Researcher: This site on ribose 5-phosphate isomerase B mixes acidic and basic side chains with exposed backbone and small nonpolar patches. A binder has to cover it while compensating polar groups for the water they lose. We start from a 94-residue minibinder.

Target sequence: MASKIIAIACDHGGFGLKSTLVEELKKQGFDILDLGCNTTDSVDYPDYAYKLAQAIKDGQAERGIVVCGSGIGISIAVNRFPEVRCALIHDALGARMCREHNDANVIAFGDRMIGVATALDAMNVFLNTEFEGGRHARRVEKLSNPPV

Starting binder sequence: GRGRRRDDDENSEEFQRELERAAEALAAFLKKNGLATYKGETQIKARFAARLYLKARDKMSAEEIFREFLEARYSKRKDVDIDEMARAMARALR

Computed backbone of the complex, before any changes:
């Protein structure tokens, strides 16, 4: 029974980095909810972002990782879901801060923007850093309830 | 059975009703016991824990399932007795 599940998704531009991250997550004992894409043929990043965001909403995973060429578009797309708090990060400091202060449940990488060693370091920090709570919880709750 | 896991079919209306009922009970439990601090966190944790239970209940007791859930998430919390909390969490489903 897998109590440690990570959802992961990418577009074609993030396929290489996603594959490396999946290998490392398996070594660490995670079950992977791999939502694609699994091709280098051109695809539309929102389709995969929305699959991952839906999986978070449905409780199939608590945390996720999304990858595209720059990380920007796929992060924007997953953040359309109020259940997702996605941070586009570039290093371990960003991973730690988004966890401690923002309770990020998804991180985004740009395959063209981050080196593999830096992404692996940031992923490990994301997976092992706790949310601080306190005053941050009040602010984070507002992210789920925008004035609409 | 029928050689299919109809009760474990995540797309069935019956599975979804059970998931919602279990998630509601576990959300209340998590909040009451200080294991989640705000609504968004509570809802995600509760749905995940409920789904974990529904998919593993044929092979493990609720206490065993929730022990693994709690261990993975609260092993550093000195104010949480994992074994006692797992038993209480299992009772919340009854």
């Amino acid at each position: 029974m897998a109590s440690k599940i990570i959802a992961i998704a990418c577009d074609h531009g993030g396929f290489g980095l996603k594959s490396t991250l999946v290998e490392e997550l398996k070594k660490q004992g995670f079950d992977i909810l791999d939502l694609g894409c699994n091709t280098t043929d051109s695809v539309d990043y929102p389709d995969y972002a929305y699959k991952l965001a839906q999986a978070i909403k449905d409780g199939q995973a608590e945390r996720g990782i999304v990858v595209c060429g720059s990380g920007i578009g796929i992060s924007i797309a997953v953040n359309r879901f109020p259940e997702v708090r996605c941070a586009l990060i570039h290093d371990a400091l960003g991973a730690r801060m988004c966890r401690e202060h923002n309770d990020a449940n998804v991180i985004a990488f740009g395959d063209r923007m981050i080196g593999v060693a830096t992404a692996l370091d940031a992923m490990n920090v994301f997976l092992n850093t706790e949310f601080e709570g306190g005053r941050h919880a009040r602010r984070v709750e507002k992210l789920s309830n925008p004035p609409v | 059975g029928r050689g299919r896991r109809r009760d474990d079919d995540e797309n069935s209306e019956e599975f979804q009703r059970e998931l919602e009922r279990a998630a509601e009970a576990l959300a209340a439990f998590l909040k009451k016991n200080g294991l989640a601090t705000y609504k968004g966190e509570t809802q995600i944790k509760a749905r995940f824990a409920a789904r974990l239970y529904l998919k593993a209940r044929d092979k493990m007791s609720a206490e065993e399932i929730f022990r693994e859930f709690l261990e993975a998430r609260y092993s550093k919390r000195k104010d949480v007795d994992i074994d006692e909390m797992a038993r209480a969490m299992a009772r919340a489903l009854r």

Modeller: The structures here are computed, and every binding outcome is inferred from them, with nothing measured. The binder's second helix lies across the target's K57 to E62 stretch, the loop before it reaches the target's R85 and D103, and the third helix meets the target's N-terminus. Each design is built on the best design so far and compared with it.

Researcher: What does E41→L do in the binder's second helix?

Modeller: It is predicted to bind more weakly. E41 sits near the target's D103, which shares its negative charge. Leucine removes that pairing and rests against the target's R85 and N105, while binder K45 gains a salt bridge to target E62. However, binder Y38 loses its hydrogen bonds to R85 and D103 and its contact with V140. Disturbing that polar network probably costs more than removing the repulsion saves.

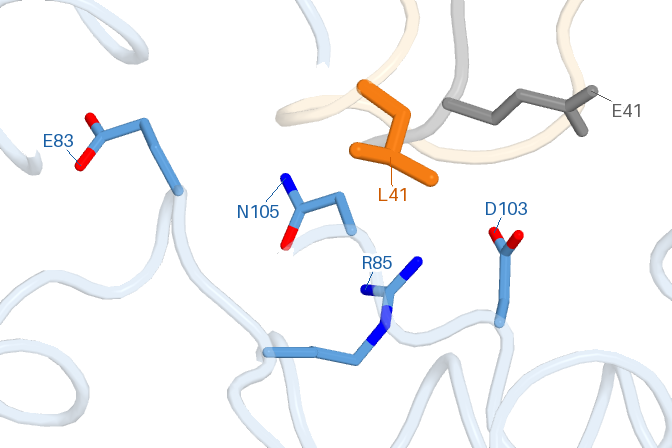
E41→L near target E83, R85, D103 and N105, with the old side chain gray, the new one orange and target residues blue. Each close-up shows one of several predicted models, with close polar atoms joined by dashes; the text follows the consensus of the predictions, so the two can differ.

Researcher: And F48→Y, further along that helix?

Modeller: Predicted binding is weaker. Binder F48 nestles among the target's S3, I5, Q60, A61 and E62. Tyrosine keeps most of these neighbours but loses S3, and binder A56 and E68 leave the target's M1. The added hydroxyl may be hard to accommodate here.

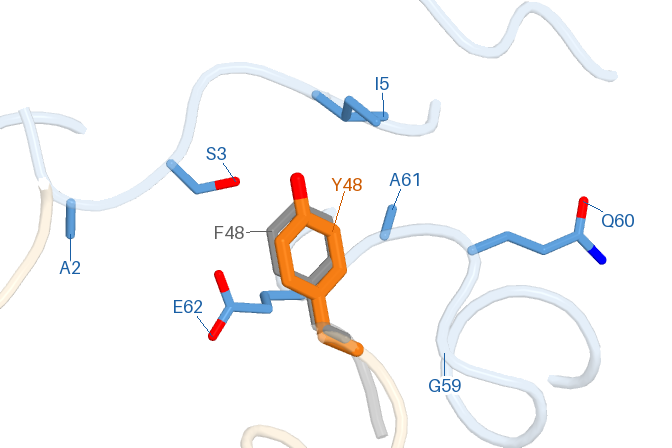
F48→Y with target A2, S3, I5 and G59 through E62.

Researcher: What about E68→V in the third helix?

Modeller: That design is predicted to bind much more weakly. Binder E68 lies against the target's M1, and with valine no reliable binding arrangement emerges. A short, branched side chain has less reach and suits a helix less well, though either explanation is only an inference.

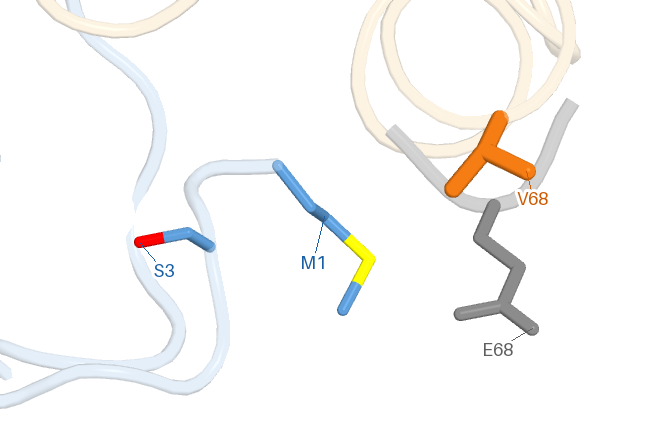
E68→V beside target M1 and S3.

Researcher: How does R73→V fare in the same helix?

Modeller: Far weaker binding is predicted. The binder's arginine donates a hydrogen bond to the backbone of target S3 and forms a salt bridge with target E62. Valine's side chain can do neither, which may be why the model cannot place this binder with confidence.

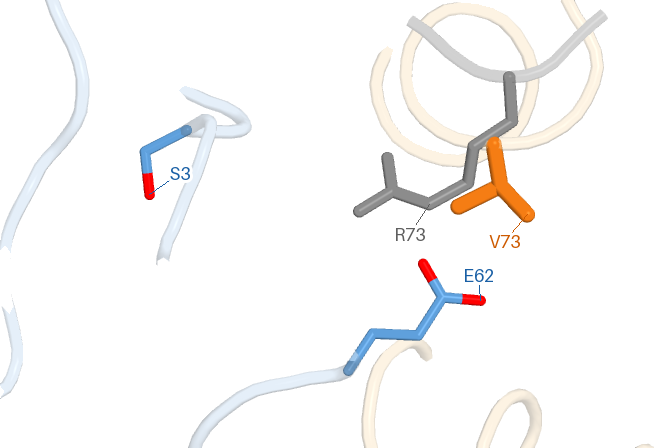
R73→V with target S3 and E62.

Researcher: What happens with F48→A?

Modeller: The binder is expected to bind much more weakly, and its position becomes uncertain. Alanine's methyl group cannot span the surface that the phenyl ring covers between the target's I5 and Q60 to E62, so it presumably leaves a gap.

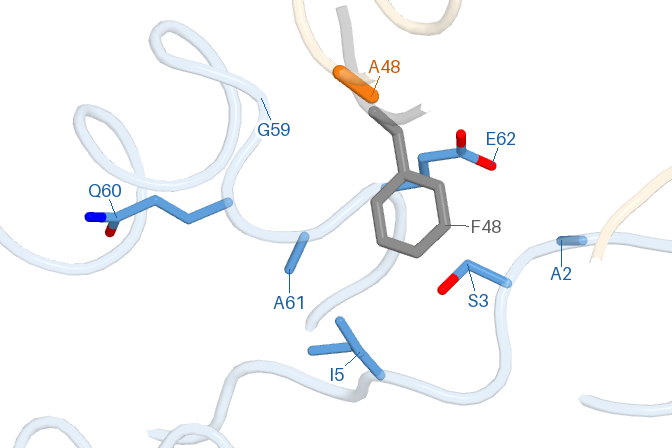
F48→A among target A2, S3, I5 and G59 through E62.

Researcher: And I65→Y, in the third helix?

Modeller: It is predicted to bind far more weakly. Binder I65 touches the target's M1, whereas tyrosine makes no consistent target contact. Binder A56 also loses M1, and I44 loses target E62. Binder R47 picks up target G59 and E41 moves away from D103, but these apparently do not compensate. The larger ring may disrupt the nonpolar cluster around the methionine.

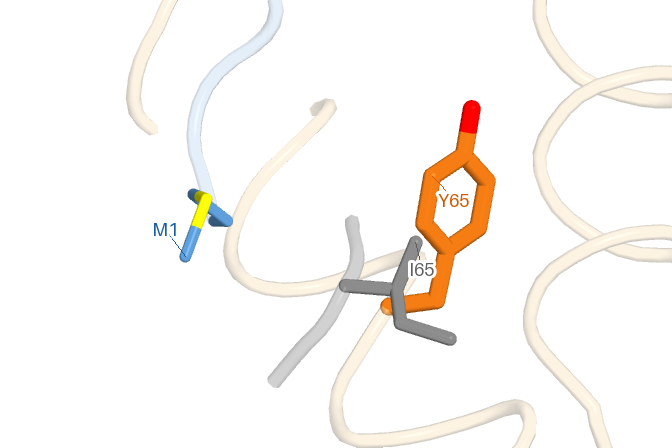
I65→Y next to target M1.

Researcher: What does R47→D give in the second helix?

Modeller: Much weaker predicted binding, with no dependable model of the complex. Binder R47 donates a hydrogen bond to the backbone of target K57. Aspartate is shorter, cannot donate that bond, and would bring negative charge near the target's D58.

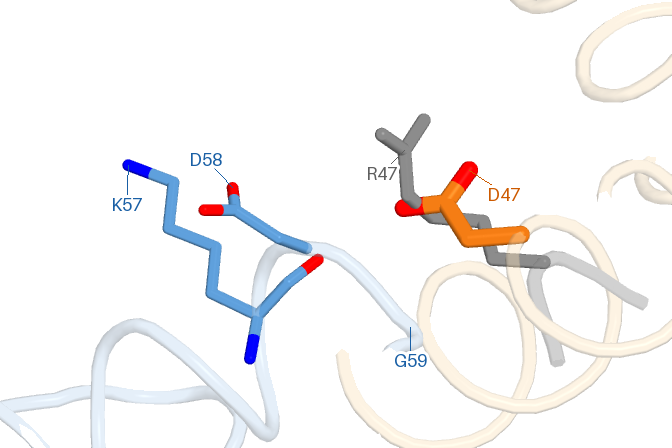
R47→D with target K57, D58 and G59.

Researcher: How about L52→Q, also in that helix?

Modeller: The prediction is that it binds more weakly. Binder L52 sits against the target's M1 and S3, while glutamine only grazes A2. Binder A56, M60 and I65 all lose M1 as well, suggesting that leucine helps organize a nonpolar cradle that an amide cannot maintain.

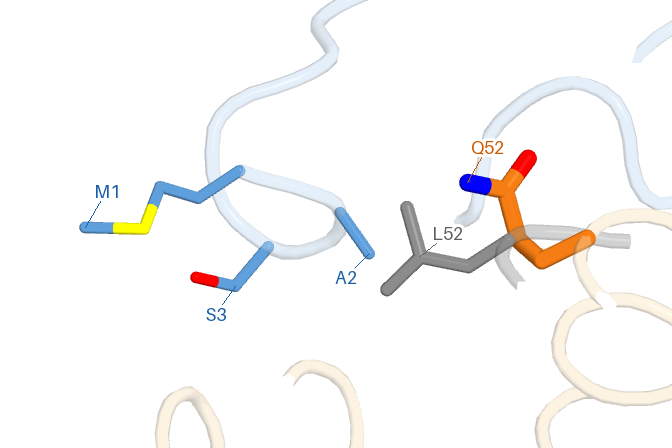
L52→Q beside target M1, A2 and S3.

Researcher: And I44→D, nearer the start of the helix?

Modeller: This one is predicted to bind much more weakly. Binder I44 leans on the target's E62, and the aspartate version has no trustworthy placement. Replacing hydrocarbon with a carboxylate beside another carboxylate probably both removes packing and adds repulsion. None of these mutations is kept, so the starting binder remains the best design so far.

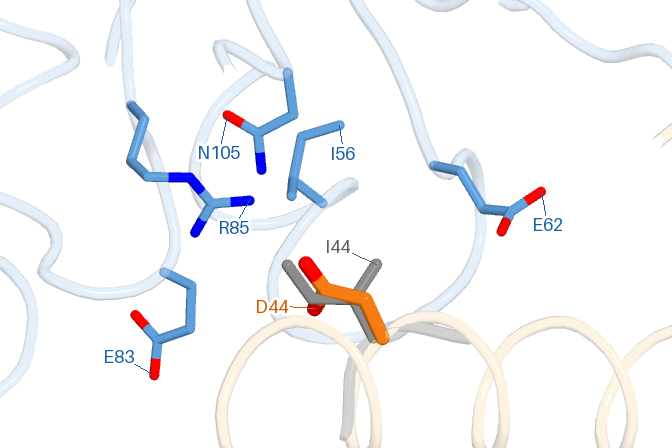
I44→D laid onto the earlier design's pose, with target I56, E62, E83, R85 and N105.

Researcher: What does Y38→W do in the loop before the second helix?

Modeller: It is predicted to bind more tightly, and W38 is carried forward. The binder's tyrosine hydrogen-bonds to the target's R85 and D103 and touches F131, A137, V140 and E141. Tryptophan keeps a hydrogen bond to D103 but settles against E83 and R85. Elsewhere, binder K39 loses its backbone hydrogen bond to target E141, R47 loses its bond to K57, and A56 leaves M1. The broad indole ring may suit arginine's flat, charged group, though the contacts alone do not explain the net gain.

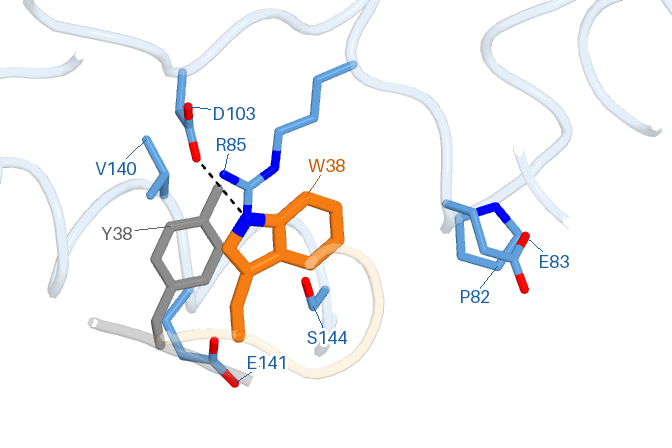
Y38→W with target P82, E83, R85, D103, V140, E141 and S144.

Researcher: What if that position then changes again, as W38→S?

Modeller: Binding is predicted to be weaker than with tryptophan. Serine still hydrogen-bonds to the target's D103 but gives up the packing against E83 and R85, and binder R47 loses a hydrogen bond to the backbone of target D58. New contacts from binder T37, K45 and A72 to target F131, E62 and K4, respectively, do not make up the difference. The ring seems to contribute beyond its hydrogen bond, and W38 stays.

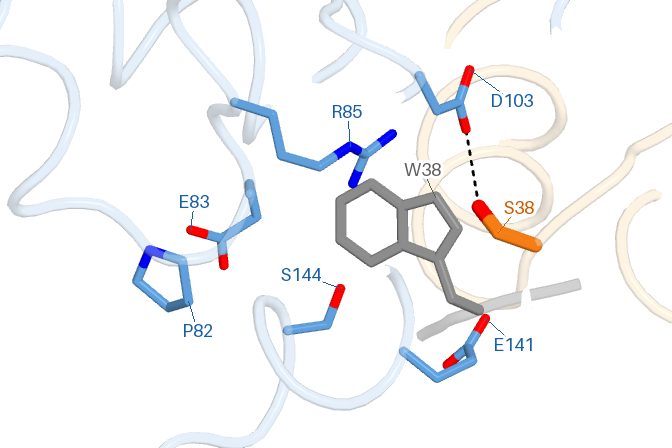
W38→S with target P82, E83, R85, D103, E141 and S144.

Researcher: How does F48→E turn out?

Modeller: Far weaker binding is predicted, and the complex cannot be modelled with confidence. Binder F48 here covers the target's S3, I5 and G59 through E62. Glutamate would put a negative charge beside E62 and the nonpolar I5. Together with tyrosine and alanine, this points to a preference for a large, wholly nonpolar side chain.

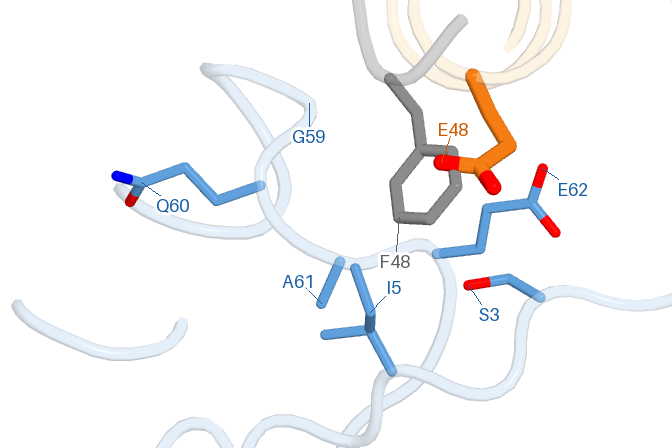
F48→E among target S3, I5 and G59 through E62.

Researcher: What about G40→E, near the start of the second helix?

Modeller: The binder is predicted to bind more tightly, so E40 joins W38 in the best design so far. Glycine only brushes the target's E83. Glutamate extends along the target's P82 and E83, forms a salt bridge with R85 and hydrogen-bonds to S144. Binder T37 also gains target F131 and A137, and K45 pairs with target E62. The new side chain appears to fill unused space and deliver its charge to a complementary partner.

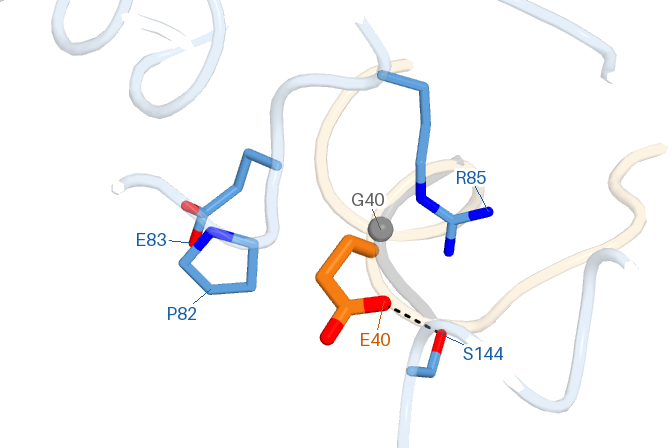
G40→E with target P82, E83, R85 and S144.

Researcher: And E40→D?

Modeller: It is predicted to bind much more weakly, so E40 stays. Aspartate retains the hydrogen bond to target S144 but loses the R85 salt bridge and the contacts with P82 and E83. Binder W38 gains packing against D103 but leaves E83, and T37 loses F131 and A137. Since the charge is unchanged, glutamate's extra methylene probably supplies the necessary reach.

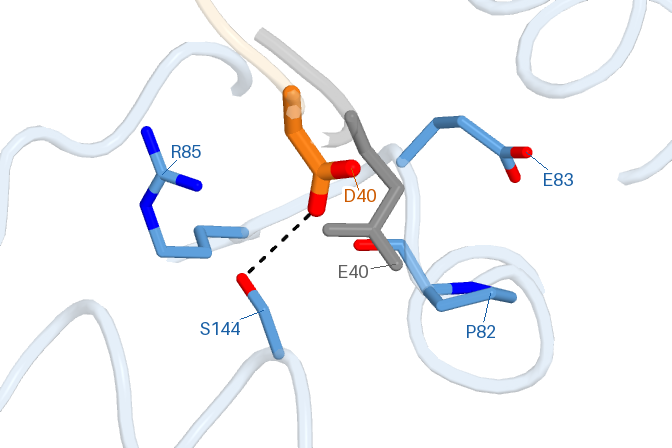
E40→D with target P82, E83, R85 and S144.

Researcher: What comes of K76→L, in the loop after the third helix?

Modeller: Predicted binding is far weaker, and the lysine is retained. Binder K76 rests against the target's E130, while leucine finds no lasting partner. The salt bridges from binder E40 to target R85 and binder K45 to target E62 also disappear. Lysine may suit its acidic neighbour, but that local contact does not explain the more distant losses.

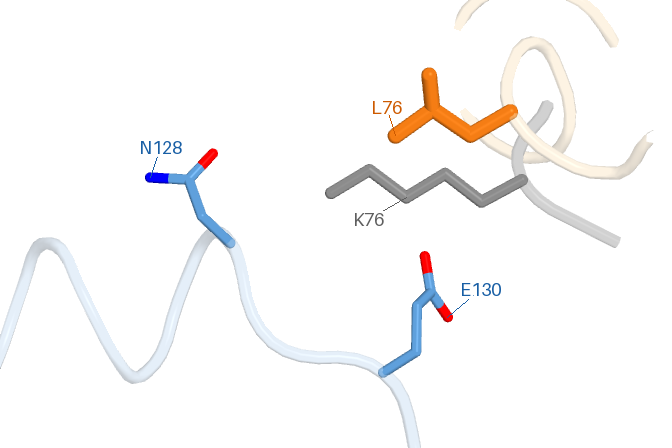
K76→L near target N128 and E130.

Researcher: And E41→Q?

Modeller: Tighter binding is predicted, and the mutation is kept. Glutamine is about the size of glutamate but neutral, and it replaces the like-charge encounter with target D103 with a hydrogen bond. Binder E40 also packs against target S144. Leucine removed the charge too, albeit in the starting binder, so the benefit probably depends on offering a polar partner as well.

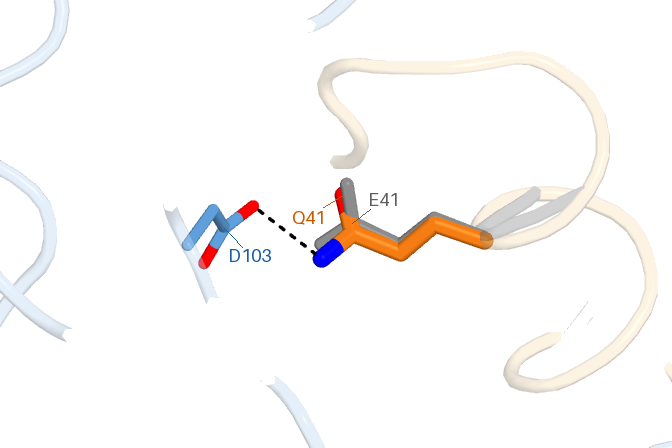
E41→Q beside target D103.

Researcher: Which design comes out best overall?

Modeller: The one carrying Y38→W + G40→E + E41→Q. It is predicted to bind much more tightly than the starting binder, and its interface is modelled with confidence.

Final binder sequence: GRGRRRDDDENSEEFQRELERAAEALAAFLKKNGLATWKEQTQIKARFAARLYLKARDKMSAEEIFREFLEARYSKRKDVDIDEMARAMARALR

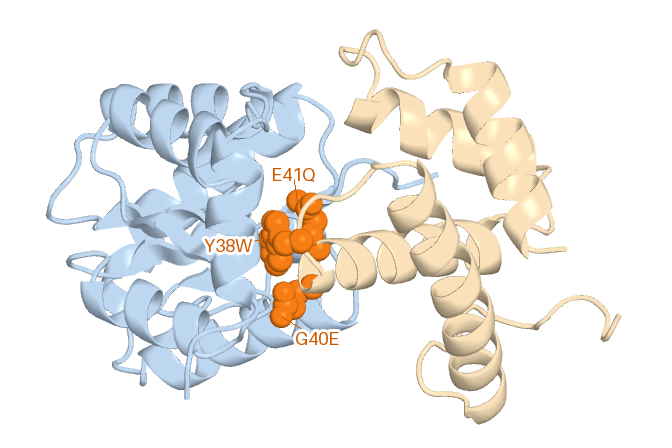
The whole final complex, with the target pale blue, the binder pale orange and side chains that differ from the start as orange spheres.

Researcher: So what does this target want from a binder?

Modeller: Around the target's E83, R85 and D103, the predictions favor a broad aromatic hydrogen-bond donor at binder position 38, an acid long enough to reach R85 at 40, and a neutral amide facing D103 at 41. They also favor keeping the binder's nonpolar contacts: I44 against target E62, F48 over I5 and the G59 to E62 stretch, and L52 and I65 around M1. Long charged side chains complete the interface, with binder R47 and R73 reaching target backbone, R73 also pairing with E62, E68 lying against M1, and K76 beside E130.

The predictions argue against shrinking positions 38, 40 or 48, putting acids at 44, 47 or 48, adding polar groups at 48 or 52, and placing a bulky ring at 65. They also disfavor the aliphatic replacements tried at 41, 68, 73 and 76, where a long polar or charged side chain appears to suit this surface better.